Nanobody substitutions against ribosomal protein L7Ae

The target was L7Ae from Eubacteriaceae, a protein of the large ribosomal subunit; the sequence used may represent one domain of it.

Target sequence: MLDELKAGIVVVGTRQTVKTVKANEARLVYLAKDADGHITDEVESACKNNNVEIIYVDSMEDLGQACGIERKTAAAALLKE

The starting binder was a 117-residue nanobody: EVQLVESGGGLVQPGGSLRLSCVGSGRISNINLMGWYRQAPGQEPEFLARITRRGTTYYADSVKGRFTISRDLAKSTVYLQMDYLKPEDTAVYYCNAQDVERGRPAWGQGTQVTVSS

Here is the predicted structure of the unmutated complex.
């Protein structure tokens, strides 16, 4: 499930994820299940409005590690090539 | 802005080794992720390896055990040591660098690696 994220070009963070989705540059979005509810709502709304699939990850720590950074990450976007 | 220049490519026999270098300049203090990709004609780009600011490495299964990513922070340089090269490793090799929280990576121009007897 996270293999594409580890090999792909990603942007990390709620702001960057939403921006990328709205710009039609996201192929997939990853969202951590333990993220703050208002973050979850914002990301889900942007993806729904832009027809972008969301893959849920168990924790912000797992998502951060998959993105190659050593800190908690609520959301990330896998970029279209 | 970050600028990247790859070097070290060339022609090598199967079983040989090469060390690629990628020298960064510009606003490199914000970079938290550097990596190597390759692309052969008519194929999709392939991820090879990445290294984080703290030195954690990740490798594609296709090159694990043969390729080693490393870096020299004082020289602003990332390396890809490639051992036991095969003809299927023939490609243009690209490095990239990014602050994943700030945007898309910067890419180098690429360096050709050709593995042929």

The site centred on a hydrophobic target strand, Ile9 to Val12, with Leu79 nearby. Around it lay Asp3, Lys6, Ala7, Gly8 and Gln16, and a helix end and loop running from Gln65 to Arg71. Numbering is sequential along each chain and follows no antibody scheme. All structures and outcomes here were computed, and none was measured.

1. The first design carried N32Y in CDR1, one of the binder's variable loops, where Asn32 only grazed target Ile69. It was less likely to bind than the start, by the model. No reliable placement on the target emerged, and so faint an original contact did little to explain why.

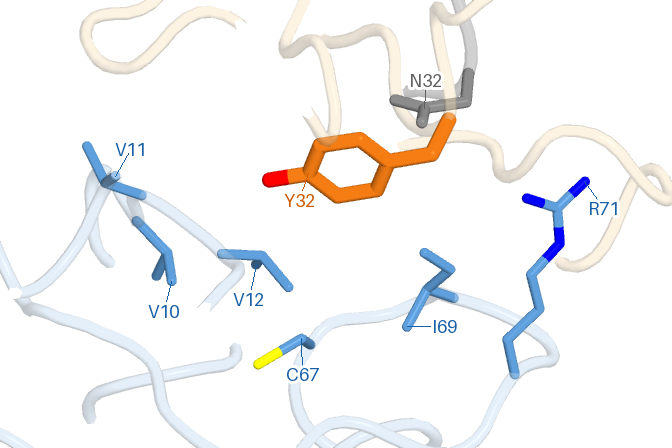
N32Y near target Val12, Cys67, Ile69 and Arg71, with the old side chain gray, the new one orange and target residues blue. Dashes in these pictures mark polar contacts in a single prediction; only those that persist from model to model count as bonds in the text.

2. R104L replaced a CDR3 arginine that formed a salt bridge with target Glu25 and rested against target Leu79. The substitution was predicted to be harmful. The leucine's contacts could not be assigned. Losing a long, charged side chain may have mattered, although this did not show that the salt bridge itself was needed.

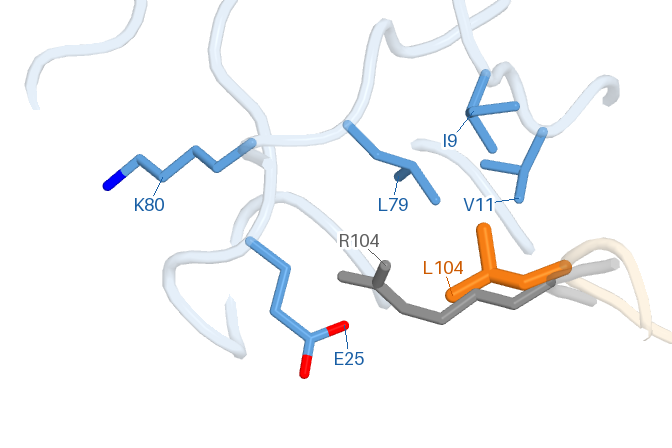
R104L overlaid on the earlier pose, near target Ile9, Glu25 and Leu79.

3. This design combined R50Y in CDR2 with V100I in CDR3. Arg50 had lain against target Lys6 and hydrogen-bonded to the target backbone at Lys6 and Gly8; Val100 had touched target Val12 and paired with it backbone to backbone. By the model, binding became less likely. The complex was uncertain, and either the rigid ring or the larger isoleucine could have fitted poorly.

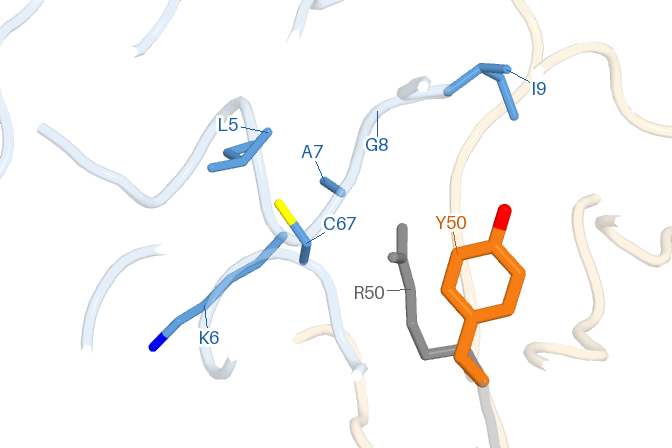
R50Y overlaid on the earlier pose, near target Lys6, Ala7 and Gly8.

4. R50M changed only Arg50, the binder's link to the target backbone at Lys6 and Gly8. The prediction was that it did harm, and no dependable pose was found. Methionine is long and flexible but cannot donate side-chain hydrogen bonds, which suggested that packing alone was insufficient here.

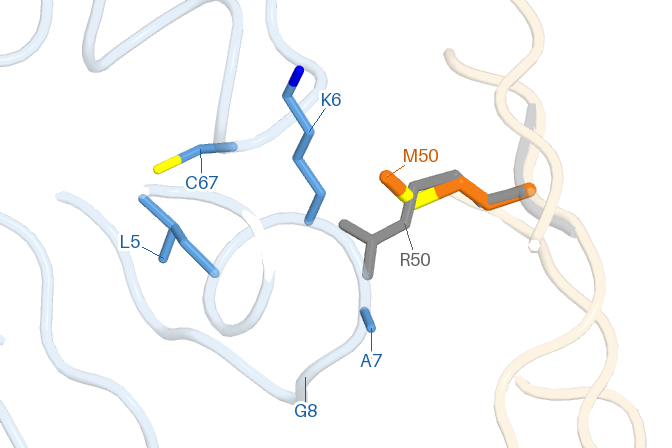
R50M overlaid on the earlier pose, near target Lys6, Gly8 and Cys67.

5. In CDR2, T52R replaced a threonine that sat against target Gly68. The model made this design less likely to bind than the start and could not settle its position. Glycine lets a partner come close to the target backbone, so a long, charged arginine may have lacked room.

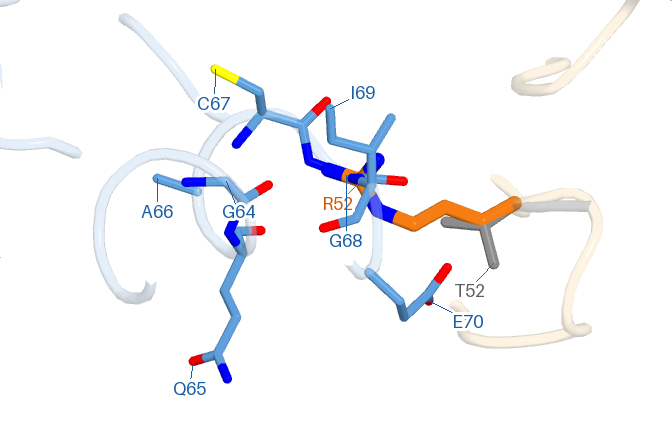
T52R overlaid on the earlier pose, along target Gly64 to Glu70.

6. R102N altered a CDR3 residue whose backbone hydrogen-bonded to target Gln16. It was predicted to be harmful, with no trustworthy contacts for the asparagine. In principle asparagine could make the same backbone bond, so the old contact did not explain the result.

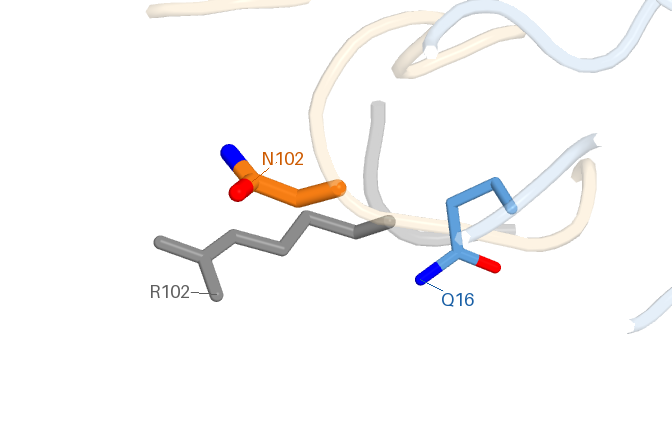
R102N beside target Gln16.

7. L33F in CDR1 came with E101D in CDR3. Leu33 had touched target Gly68. Glu101 had lain against target Val12, formed a salt bridge with target Arg71 and hydrogen-bonded through its backbone to target Gln16. Together the substitutions made binding less likely, by the model. The pose was unresolved; aspartate's shorter reach or phenylalanine's bulk could have been responsible.

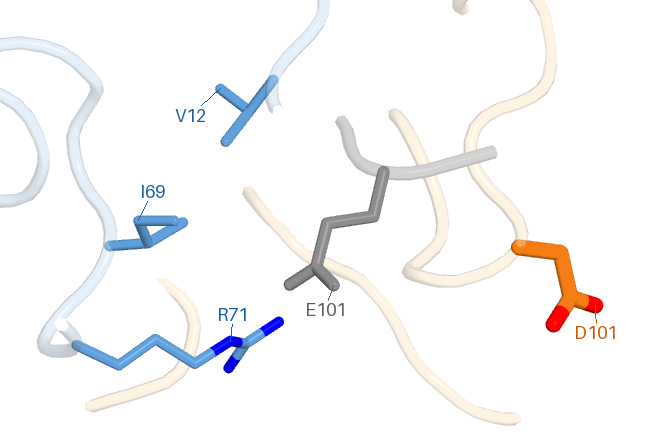
E101D overlaid on the earlier pose, near target Val12, Ile69 and Arg71.

8. N32W and V100M replaced the asparagine that skimmed target Ile69 and the valine paired with target Val12. The pair was predicted to be harmful, and neither new residue could be placed reliably. Both positions had now fared poorly with larger side chains more than once, hinting at limited space, although Val100 had not been changed alone.

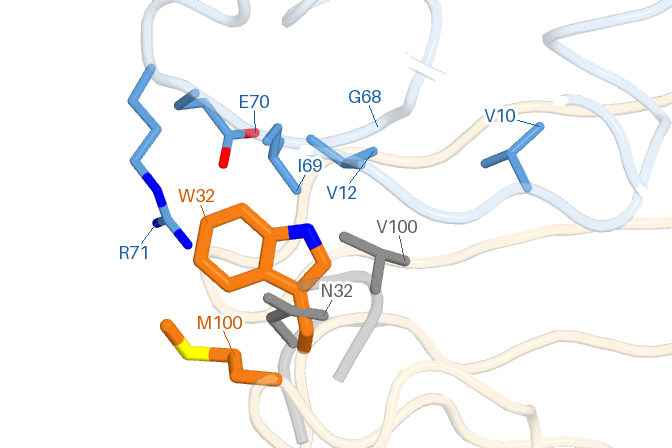
V100M and N32W overlaid on the earlier pose, near target Val10, Val12 and Ile69.

9. R54W exchanged the CDR2 arginine lying against target Glu70 for tryptophan. The resulting nanobody was less likely to bind, by the model. Its contacts were uncertain, but a bulky neutral ring plausibly suited the acidic neighbour less than a flexible, positive side chain did.

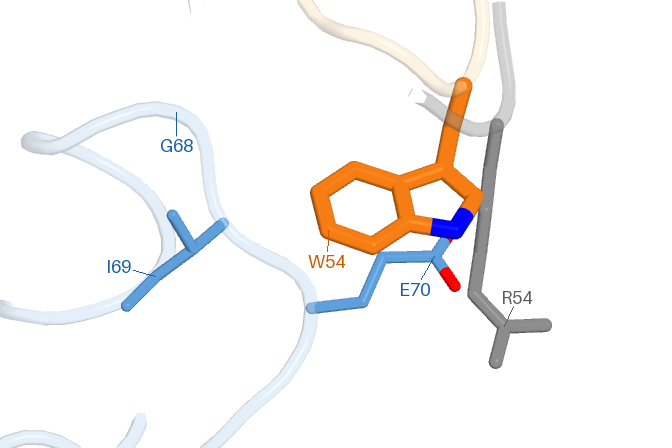
R54W near target Gly68, Ile69 and Glu70.

10. T52H and R102T were made together, at the threonine against target Gly68 and the arginine whose backbone met target Gln16. The model predicted harm and gave no clear arrangement of the complex. Crowding at binder position 52 would agree with T52R, but the loss of Arg102 could also have accounted for it.

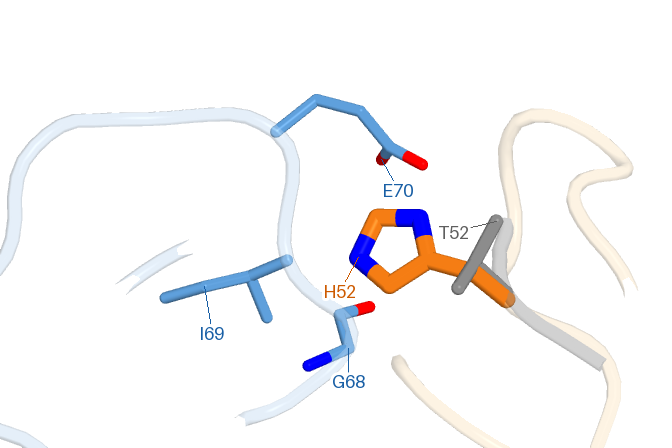
T52H overlaid on the earlier pose, near target Gly68, Ile69 and Glu70.

11. Within CDR3, V100P replaced the partner of target Val12, and R104T the partner of target Glu25 and Leu79. This design was less likely to bind, by the model, and had no well-defined pose. Proline lacks a backbone amide hydrogen and restricts the chain, so it may have disturbed the backbone pairing. Its effect could not be separated from that of R104T.

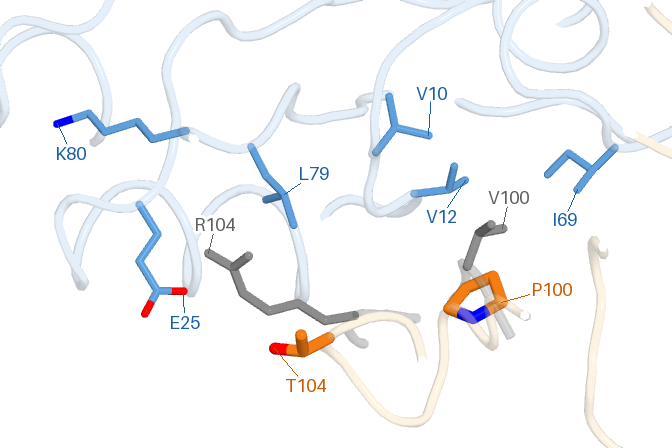
V100P and R104T overlaid on the earlier pose, near target Val12, Glu25 and Leu79.

12. T52K and R104G changed the threonine beside target Gly68 and the arginine reaching target Glu25 and Leu79. The combination was predicted to be harmful, leaving the start as the best design so far. New contacts could not be read. Lysine may have been too long, glycine may have loosened CDR3, or both.

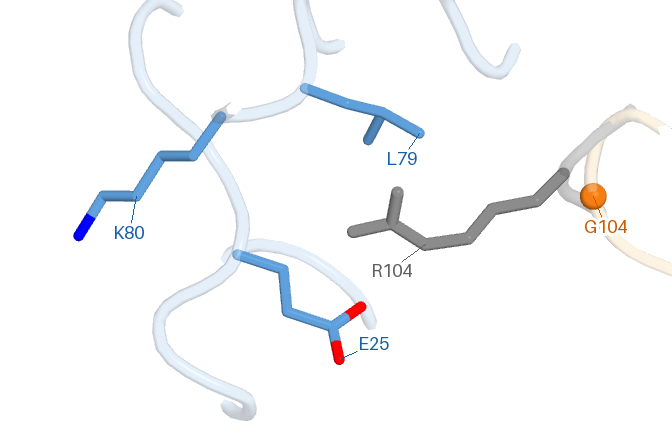
R104G overlaid on the earlier pose, near target Glu25, Leu79 and Lys80.

13. S29D in CDR1 was paired with P105H in CDR3. Ser29 had no lasting contact with the target, while Pro105 rested on target Ile9. This design was far more likely to bind, by the model, and became the best design so far, with both substitutions carried forward. Asp29 also lacked a lasting contact, and His105 still lay on Ile9. Elsewhere, binder Leu33 gained packing against target Cys67, while binder Gln98 gained a hydrogen bond to the target's Gly8 backbone and packing against its Ile9. Binder Tyr37 lost contact with target Ile9, and binder Arg104 with target Glu25 and Leu79. Removing proline may have let CDR3 settle differently along the strand, but neither substitution could be credited alone.

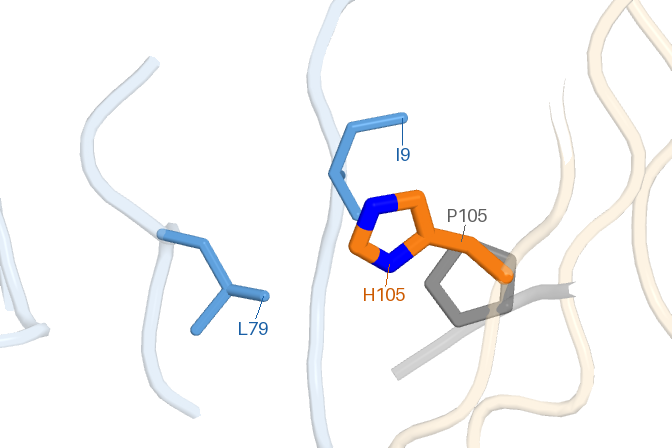
P105H near target Ile9 and Leu79.

14. R104L was made in this new background, where Arg104 had no persistent target contact. It was predicted to be very harmful, and the nanobody could no longer be positioned reliably. Interface contacts did not explain this. The arginine may have supported the shape or charge balance of CDR3, which would also fit the earlier leucine, threonine and glycine designs.

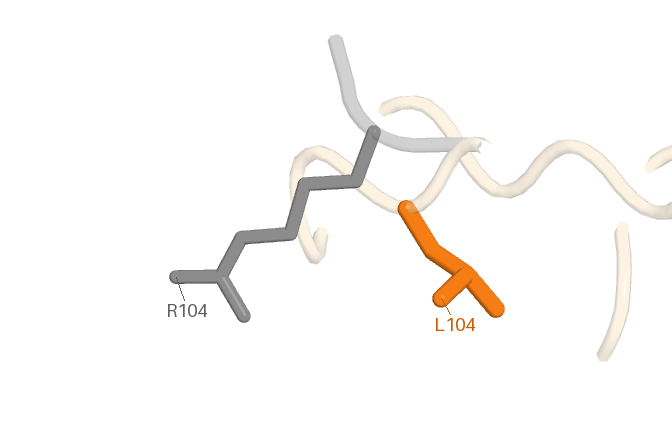
R104L overlaid on the earlier pose, with no target residue close enough to draw.

15. R50W replaced an arginine that now leaned on target Lys6 and hydrogen-bonded to the backbone of target Ala66. By the model, binding was far less likely than for the best design so far. No credible pose emerged. As with tyrosine and methionine, the likely shortcoming was the loss of arginine's long, flexible reach to backbone carbonyls.

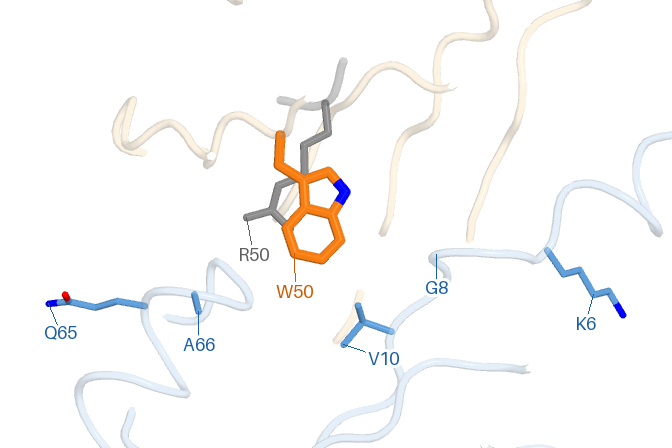
R50W near target Lys6, Gly8, Gln65 and Ala66.

16. R54G removed a CDR2 side chain that by now both lay against target Glu70 and formed a salt bridge with it. The substitution was predicted to be harmful and was dropped. Gly54 only brushed the glutamate. Taken with R54W, this suggested that a positive charge was useful here.

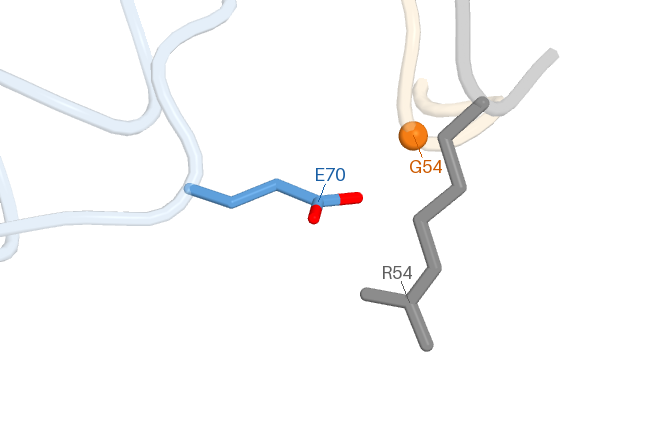
R54G beside target Glu70.

17. T56S trimmed a methyl group from a CDR2 threonine. Thr56 had hydrogen-bonded to target Glu70 at the start but had no consistent target contact in the best design so far. The substitution was predicted to be helpful and was kept. Ser56 made no consistent contact either, so the interface offered no explanation for the gain.

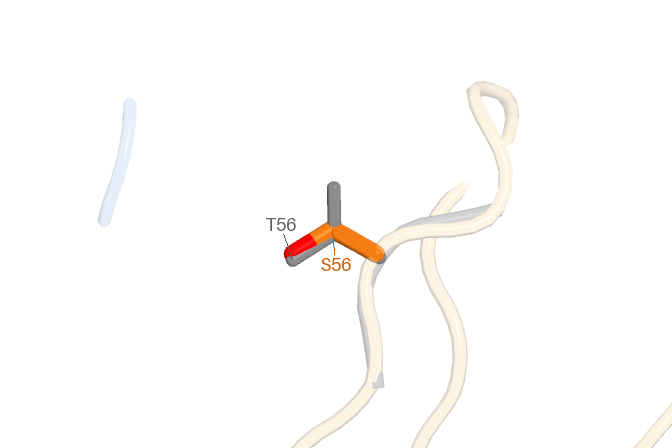
T56S, with no target residue close enough to draw.

The best design overall carried S29D, T56S and P105H. It was far more likely to bind than the start, by the model, although confidence in its predicted interface was moderate.

Final sequence: EVQLVESGGGLVQPGGSLRLSCVGSGRIDNINLMGWYRQAPGQEPEFLARITRRGSTYYADSVKGRFTISRDLAKSTVYLQMDYLKPEDTAVYYCNAQDVERGRHAWGQGTQVTVSS

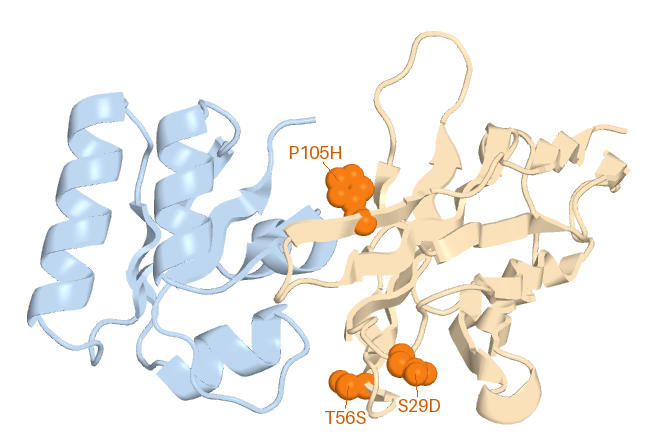
The whole final complex, with the target pale blue, the binder pale orange and the side chains changed by S29D, T56S and P105H as orange spheres.

The predictions favored a binder that met the target's strand with both backbone hydrogen bonds and hydrophobic cover. Binder Gln98 bonded to the target backbone at Gly8 and Val10, and the compact Val100 paired with target Val12 while covering it and Val10. Binder Gln98, His105 and Trp107 gathered on target Ile9. Nearby, the binder's aromatic Tyr37 and Phe47 met target Ala7, and its Tyr58 met target Asp3 and Lys6.

Around that strand, the predictions favored long, charged binder side chains: Arg50 for target Lys6 and the Ala66 backbone, Arg54 for target Glu70, and Glu101 for target Arg71. Modestly sized Leu33, Thr52 and Asn32 faced target Cys67, Gly68 and Ile69, respectively. Asp29 and His105 were favored as a pair, and Ser56 and Arg104 were favored despite lacking steady target contacts.

The predictions argued against bulky residues at binder positions 32 and 52, and against the replacements tried for arginines 50, 54, 102 and 104. Changes to binder Leu33, Val100 and Glu101 also looked unfavorable, but that evidence came only from combined substitutions.